# Fitting a nanobody to a RimJ/RimL family N-acetyltransferase

The most distinctive residue at this site is a target tryptophan, which sits next to a proline in a short helical stretch. The site also takes in a longer helix with both hydrophobic and charged side chains, and loops that present arginines. The target is a RimJ/RimL family protein N-acetyltransferase from Actinomycetes, and the binder is a 112-residue nanobody (VHH). None of these nanobodies has been made or assayed, so the structures and binding effects are all computed predictions.

Target sequence: MDSAVLRRWRHDDLAEVHGVVTEALPHLRPWMPWAAGDYPLDVAAEFLDLCDRNWRSGDAYTYAITVDGAIAGCISLERRIGPGGLEIGYWLHPDHTGRGLATTSTAALIDEAFALPGIDRVEIWHDAANTASQGVPQRLGFTCVDRRSATRGPKNSGDDGIDVIWRLSRPPQQ

Starting nanobody: EVQLVESGGGLVQAGGSLRLSCVASGITFGLFFMAWYRQPPGNERDWVATILGKSTYYADSVKGRFTVSRDNAKNTLYLQMNSLEPEDTATYYCWDDLYLIWGQGTLVTVSS

Numbering is sequential along each chain and follows no antibody scheme. In the starting model, CDR1 lies along the longer helix, with nanobody F33 resting on the target's proline and tryptophan, P33 and W34. CDR2 meets target V43, while CDR3 and two framework aromatics cover the target loop from T151 to P154. Each design mutates the current lead, meaning the best sequence so far, and is compared with it.

## CDR3 and the target's T151–P154 loop

The first design combines W95→D and I101→E in CDR3, and it is far inferior to the starting nanobody by the score. Nanobody W95 lies against target P33, G153 and P154 and hydrogen-bonds to the backbone of R152, whereas nanobody I101 only grazes R152. The mutant cannot be placed reliably on the target, so its contacts are unknown. Trading a well-packed indole for a small carboxylate is the likelier problem, although this pair does not separate the two effects. Neither mutation is kept.

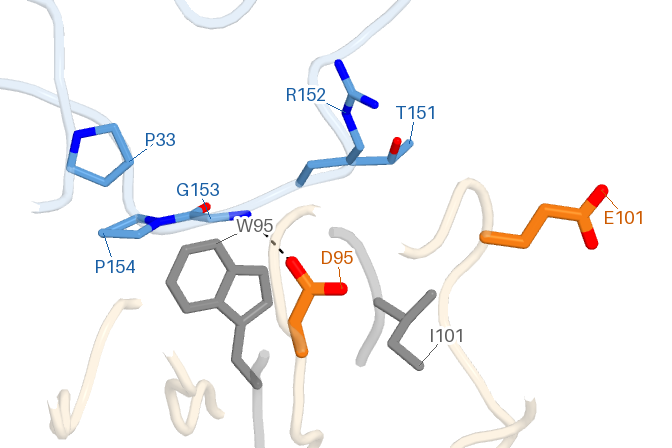
W95→D and I101→E near target P33 and T151–P154, with old side chains in gray, new ones in orange and target residues in blue. These views use one predicted model apiece and draw its polar contacts as dashes; only those that persist from model to model count as bonds in the text.

## CDR1 and CDR2 along the target helices

With S55→G and Y57→F in CDR2, predicted binding is about the same. Both positions are peripheral: the serine brushes target P40 and V43, and the tyrosine brushes D38 and P40. Their replacements keep faint contact with V43 and D38 respectively, and nanobody K54 settles against target E46. Neither hydroxyl seems to contribute much in this setting, and the starting sequence remains the current lead.

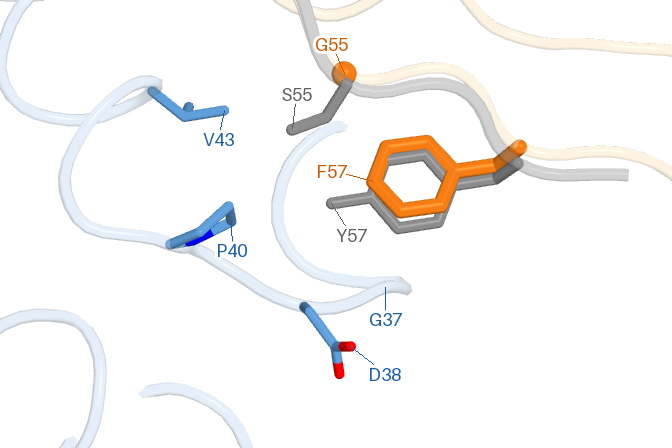
S55→G and Y57→F beside target D38, P40 and V43.

L52→I, also in CDR2, performs on a par with the current lead in silico and is not adopted. Leucine and isoleucine both rest on target V43, which suggests that this small hydrophobic contact is indifferent to where the side chain branches.

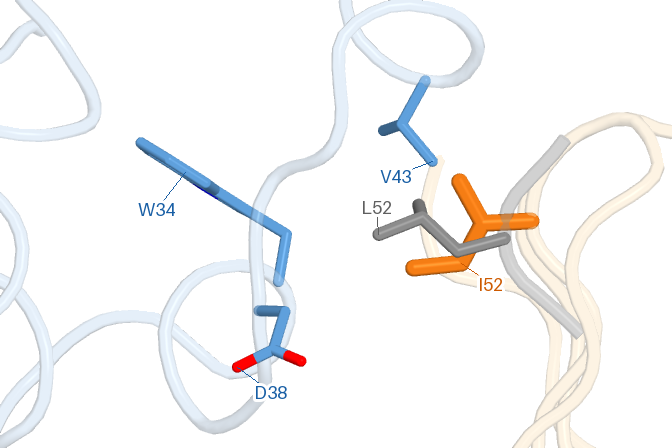
L52→I with target W34, D38 and V43.

In CDR1, F32→Y leaves the score essentially unchanged. The phenylalanine sits against target E46, F47 and L50. Tyrosine keeps E46 and L50, hydrogen-bonds to E46, and touches R53 in place of F47. Elsewhere, nanobody L98 gains contact with target D59 while nanobody F33 loses target P33. The gains and losses plausibly cancel, and the phenylalanine stays.

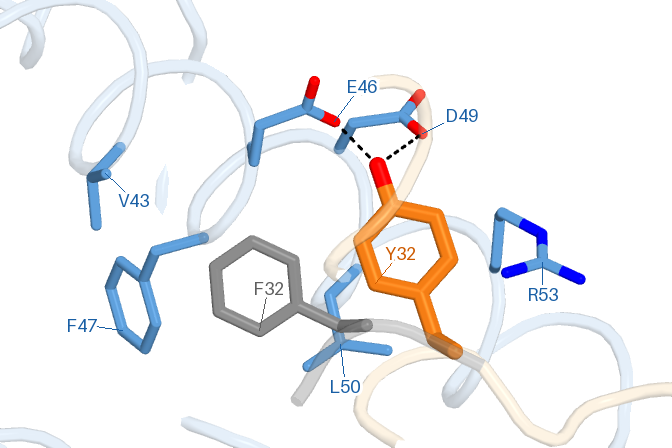
F32→Y alongside target E46, F47, L50 and R53.

Pairing F33→G in CDR1 with L52→I is predicted to impair binding. In the current lead, nanobody F33 covers target P33 and W34 and nanobody L52 meets target V43, but the mutant has no dependable modelled placement. Because L52→I is neutral alone, the glycine is the probable cause. It removes a ring that suits the flat faces of proline and tryptophan, and it may also loosen the loop. The pair is dropped.

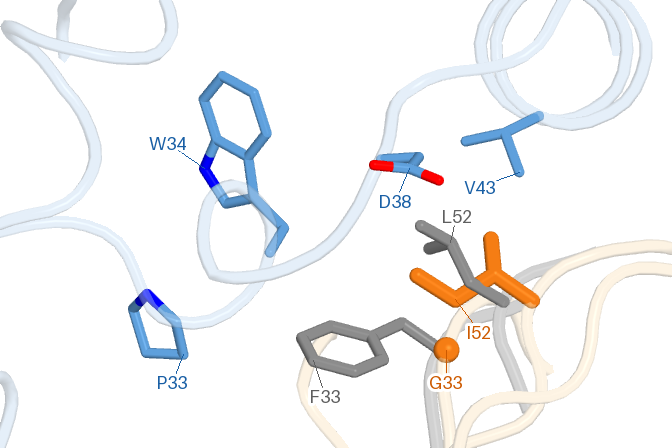
F33→G and L52→I near target P33, W34, D38 and V43.

## CDR3 and CDR1 around target W34, R53 and R80

The CDR3 mutation D97→Y outperforms the current lead in silico. Aspartate makes only glancing contact with target P33 and R80, whereas tyrosine lies against P33 and W34 and hydrogen-bonds to W34. A salt bridge also appears between nanobody R70 and target E46. The likely explanation is that a ring with a polar tip suits the proline and tryptophan much better than a short, charged side chain does. This design becomes the current lead.

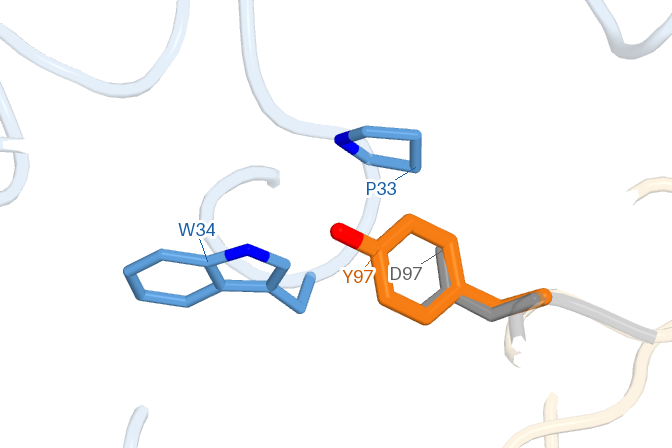
D97→Y next to target P33 and W34.

Adding G30→A in CDR1 makes no appreciable difference to predicted binding. Glycine skims target R53, and alanine skims both R53 and L50. The extra methyl group apparently fits without burying much surface, and it is not carried forward.

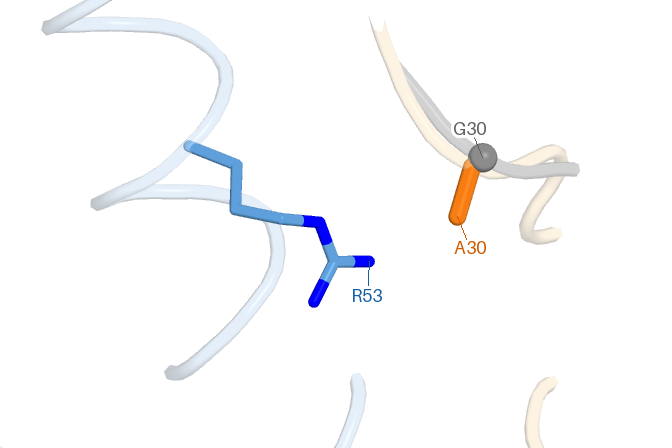
G30→A beside target R53.

A design with W95→Y and L100→E, both in CDR3, underperforms in silico. Tyrosine keeps the contacts with target G153 and P154, but loses P33 and the hydrogen bond to the R152 backbone. Nanobody L100 lies along target R80 and R152, and the glutamate replacing it forms a salt bridge with R80 but also comes close to the like charge of target E78.

The nanobody shifts as well. Its L52 and Y99 gain contact with target P40 and L50 respectively, and its W102 bonds to the R152 backbone. Meanwhile its T28 loses a hydrogen bond to target D59, and its F32 and F33 come away from target L50 and P33. Either mutation could be responsible, and both are discarded. The case shows why a new salt bridge has to be weighed against everything that changes around it.

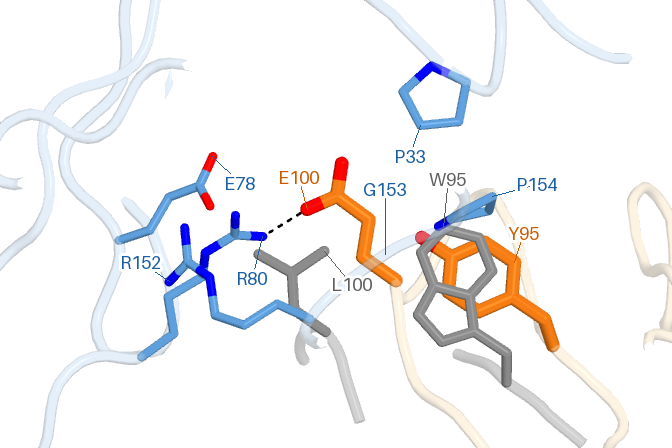
W95→Y and L100→E among target P33, E78, R80 and R152–P154.

Y97→R together with L100→I is predicted to impair binding severely. No trustworthy arrangement of the complex emerges, so only the old contacts can be read: the tyrosine on target P33 and W34, and the leucine on target R80 and R152. Arginine removes the aromatic ring and brings positive charge near target R80, which could account for the loss, though the isoleucine may contribute too. The current lead stands.

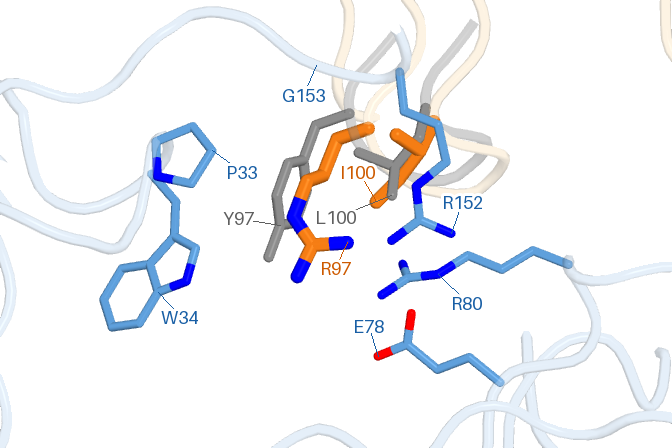
Y97→R and L100→I with target P33, W34, R80 and R152.

On its own, W95→F is inferior by the score. Phenylalanine touches target R152, G153 and P154, but it misses P33 and has no indole NH to offer the R152 backbone. Nanobody Y97 also picks up target P154 while giving up both its packing and its hydrogen bond with target W34. The tryptophan therefore seems to do two jobs, gripping the loop and keeping Y97 in position, and it is retained.

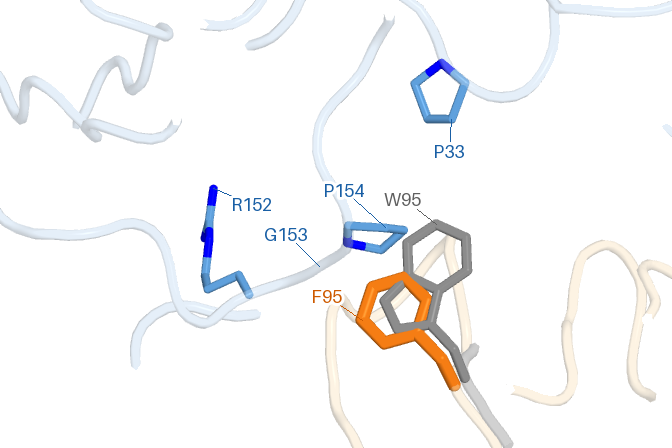
W95→F against target P33, R152, G153 and P154.

## The rim near target D42 and D59

S55→P in CDR2 scores about level with the current lead. Serine lightly touches target P40, D42 and V43, and proline makes firmer contact with D42 alone. The loop appears to tolerate a rigid residue here without profiting from it, so serine is kept.

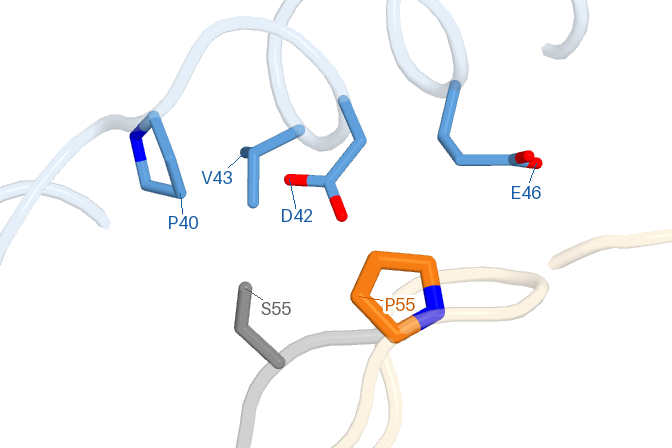
S55→P near target P40, D42, V43 and E46.

At the edge of CDR1, T28→R is neutral in silico and is left out. In the current lead the threonine hydrogen-bonds to target D59. Arginine leans on that aspartate without forming a modelled salt bridge, so one modest contact seems simply to replace another.

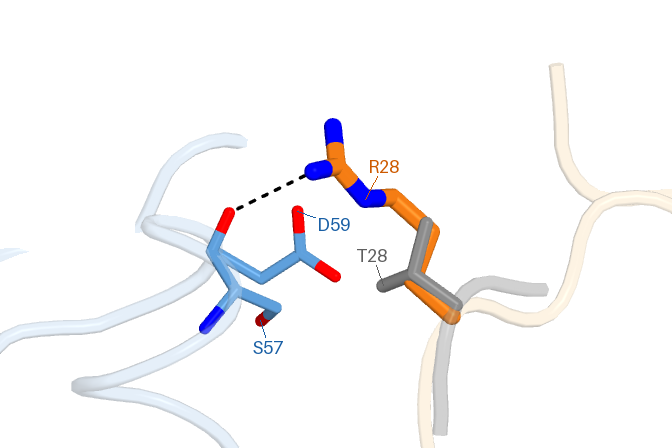
T28→R beside target S57 and D59.

## The target helix from V43 to N54

Combining F32→Y in CDR1 with Y57→H in CDR2 leaves predicted binding much as it is. Of the phenylalanine's contacts with target E46, F47 and L50, the tyrosine retains only L50. Histidine loses the hydrogen bond that nanobody Y57 makes to the target D38 backbone and finds no stable partner. The contacts do not explain why these losses cost so little. Neither mutation is taken up.

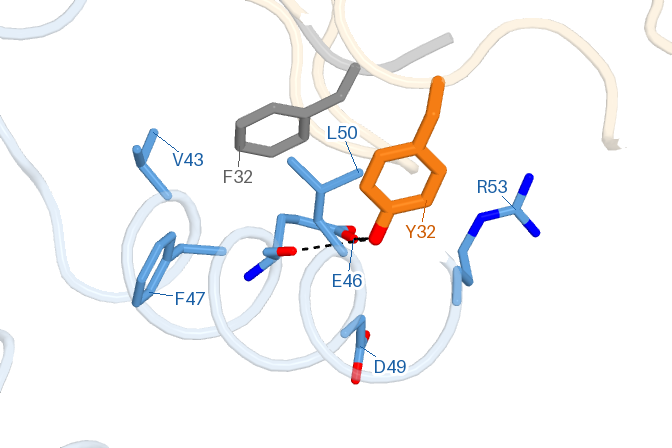
F32→Y with target V43, E46, F47, L50 and R53.

The double CDR1 mutation F32→W and F33→Y is superior by the score. Where phenylalanine touches target E46, F47 and L50, tryptophan spans W34, V43, F47 and L50, linking the longer helix to the target's own tryptophan. Nanobody Y33 preserves the contacts with target P33 and W34. In CDR2, L52 now reaches target W34 and the K54 backbone hydrogen-bonds to target D42.

Against this, nanobody Y57 loses its bond to the target D38 backbone and nanobody R70 loses its salt bridge with target E46. Broader hydrophobic packing plausibly outweighs those polar losses, but neither mutation is tested alone, so the credit belongs to the pair. Both join D97→Y in the current lead.

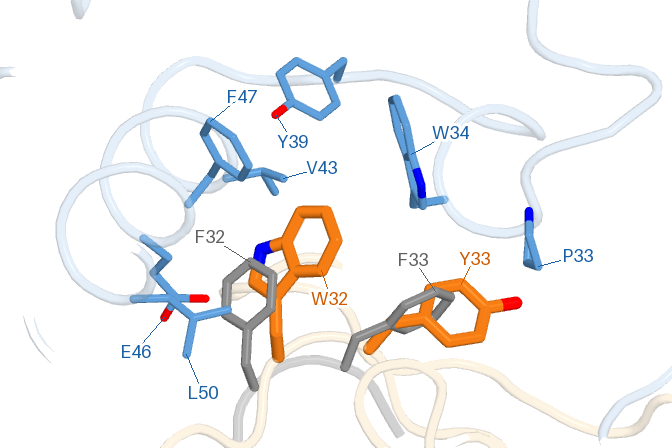
F32→W and F33→Y among target P33, W34, V43, F47 and L50.

L98→Q in CDR3 is predicted to improve binding. Leucine rests on target L50 and hydrogen-bonds through its backbone to target R80. Glutamine keeps that backbone bond and exchanges the hydrophobic contact for a hydrogen bond to target N54. Nanobody Y57 also gains a hydrogen bond to target D38, and nanobody Y99 settles against target D59. An amide probably suits this spot because the helix surface turns polar around N54. The mutation is kept.

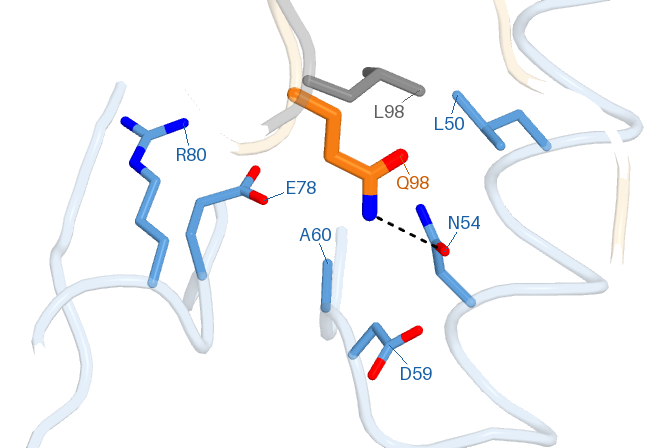
L98→Q with target L50, N54, D59 and R80.

## The whole interface

The best design overall carries F32→W, F33→Y, D97→Y and L98→Q. It outperforms the starting nanobody by a wide margin in silico, and its interface is predicted with confidence.

Final nanobody: EVQLVESGGGLVQAGGSLRLSCVASGITFGLWYMAWYRQPPGNERDWVATILGKSTYYADSVKGRFTVSRDNAKNTLYLQMNSLEPEDTATYYCWDYQYLIWGQGTLVTVSS

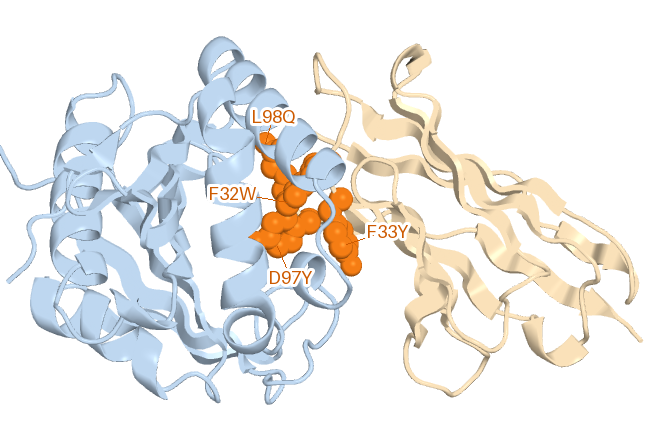
The final complex, with the target in pale blue, the nanobody in pale orange and the side chains that differ from the start as orange spheres.

The predictions favor a binder that surrounds target P33 and W34 with aromatic rings. On the nanobody, that means a ring at position 33, a tyrosine at 97 that both packs and hydrogen-bonds, and a tryptophan at 95 that connects target P33 to the backbone of the T151–P154 loop. Framework Y37 and W102 also contact that loop, though neither is varied. Along the longer helix, the favored residues are nanobody W32, tested together with Y33, on the hydrophobic stretch, and Q98 at the polar end.

The predictions argue against replacing nanobody W95, even with phenylalanine, and against stripping the ring from position 33. Designs that introduce charge at CDR3 positions 95, 97, 100 or 101 all fare worse, although each carries two mutations, so charge is only a suspect. Leucine remains the safest choice at 100. The substitutions tried at nanobody positions 28, 30, 55 and 57, like isoleucine alone at 52, change predicted binding little, so these positions appear to allow some freedom.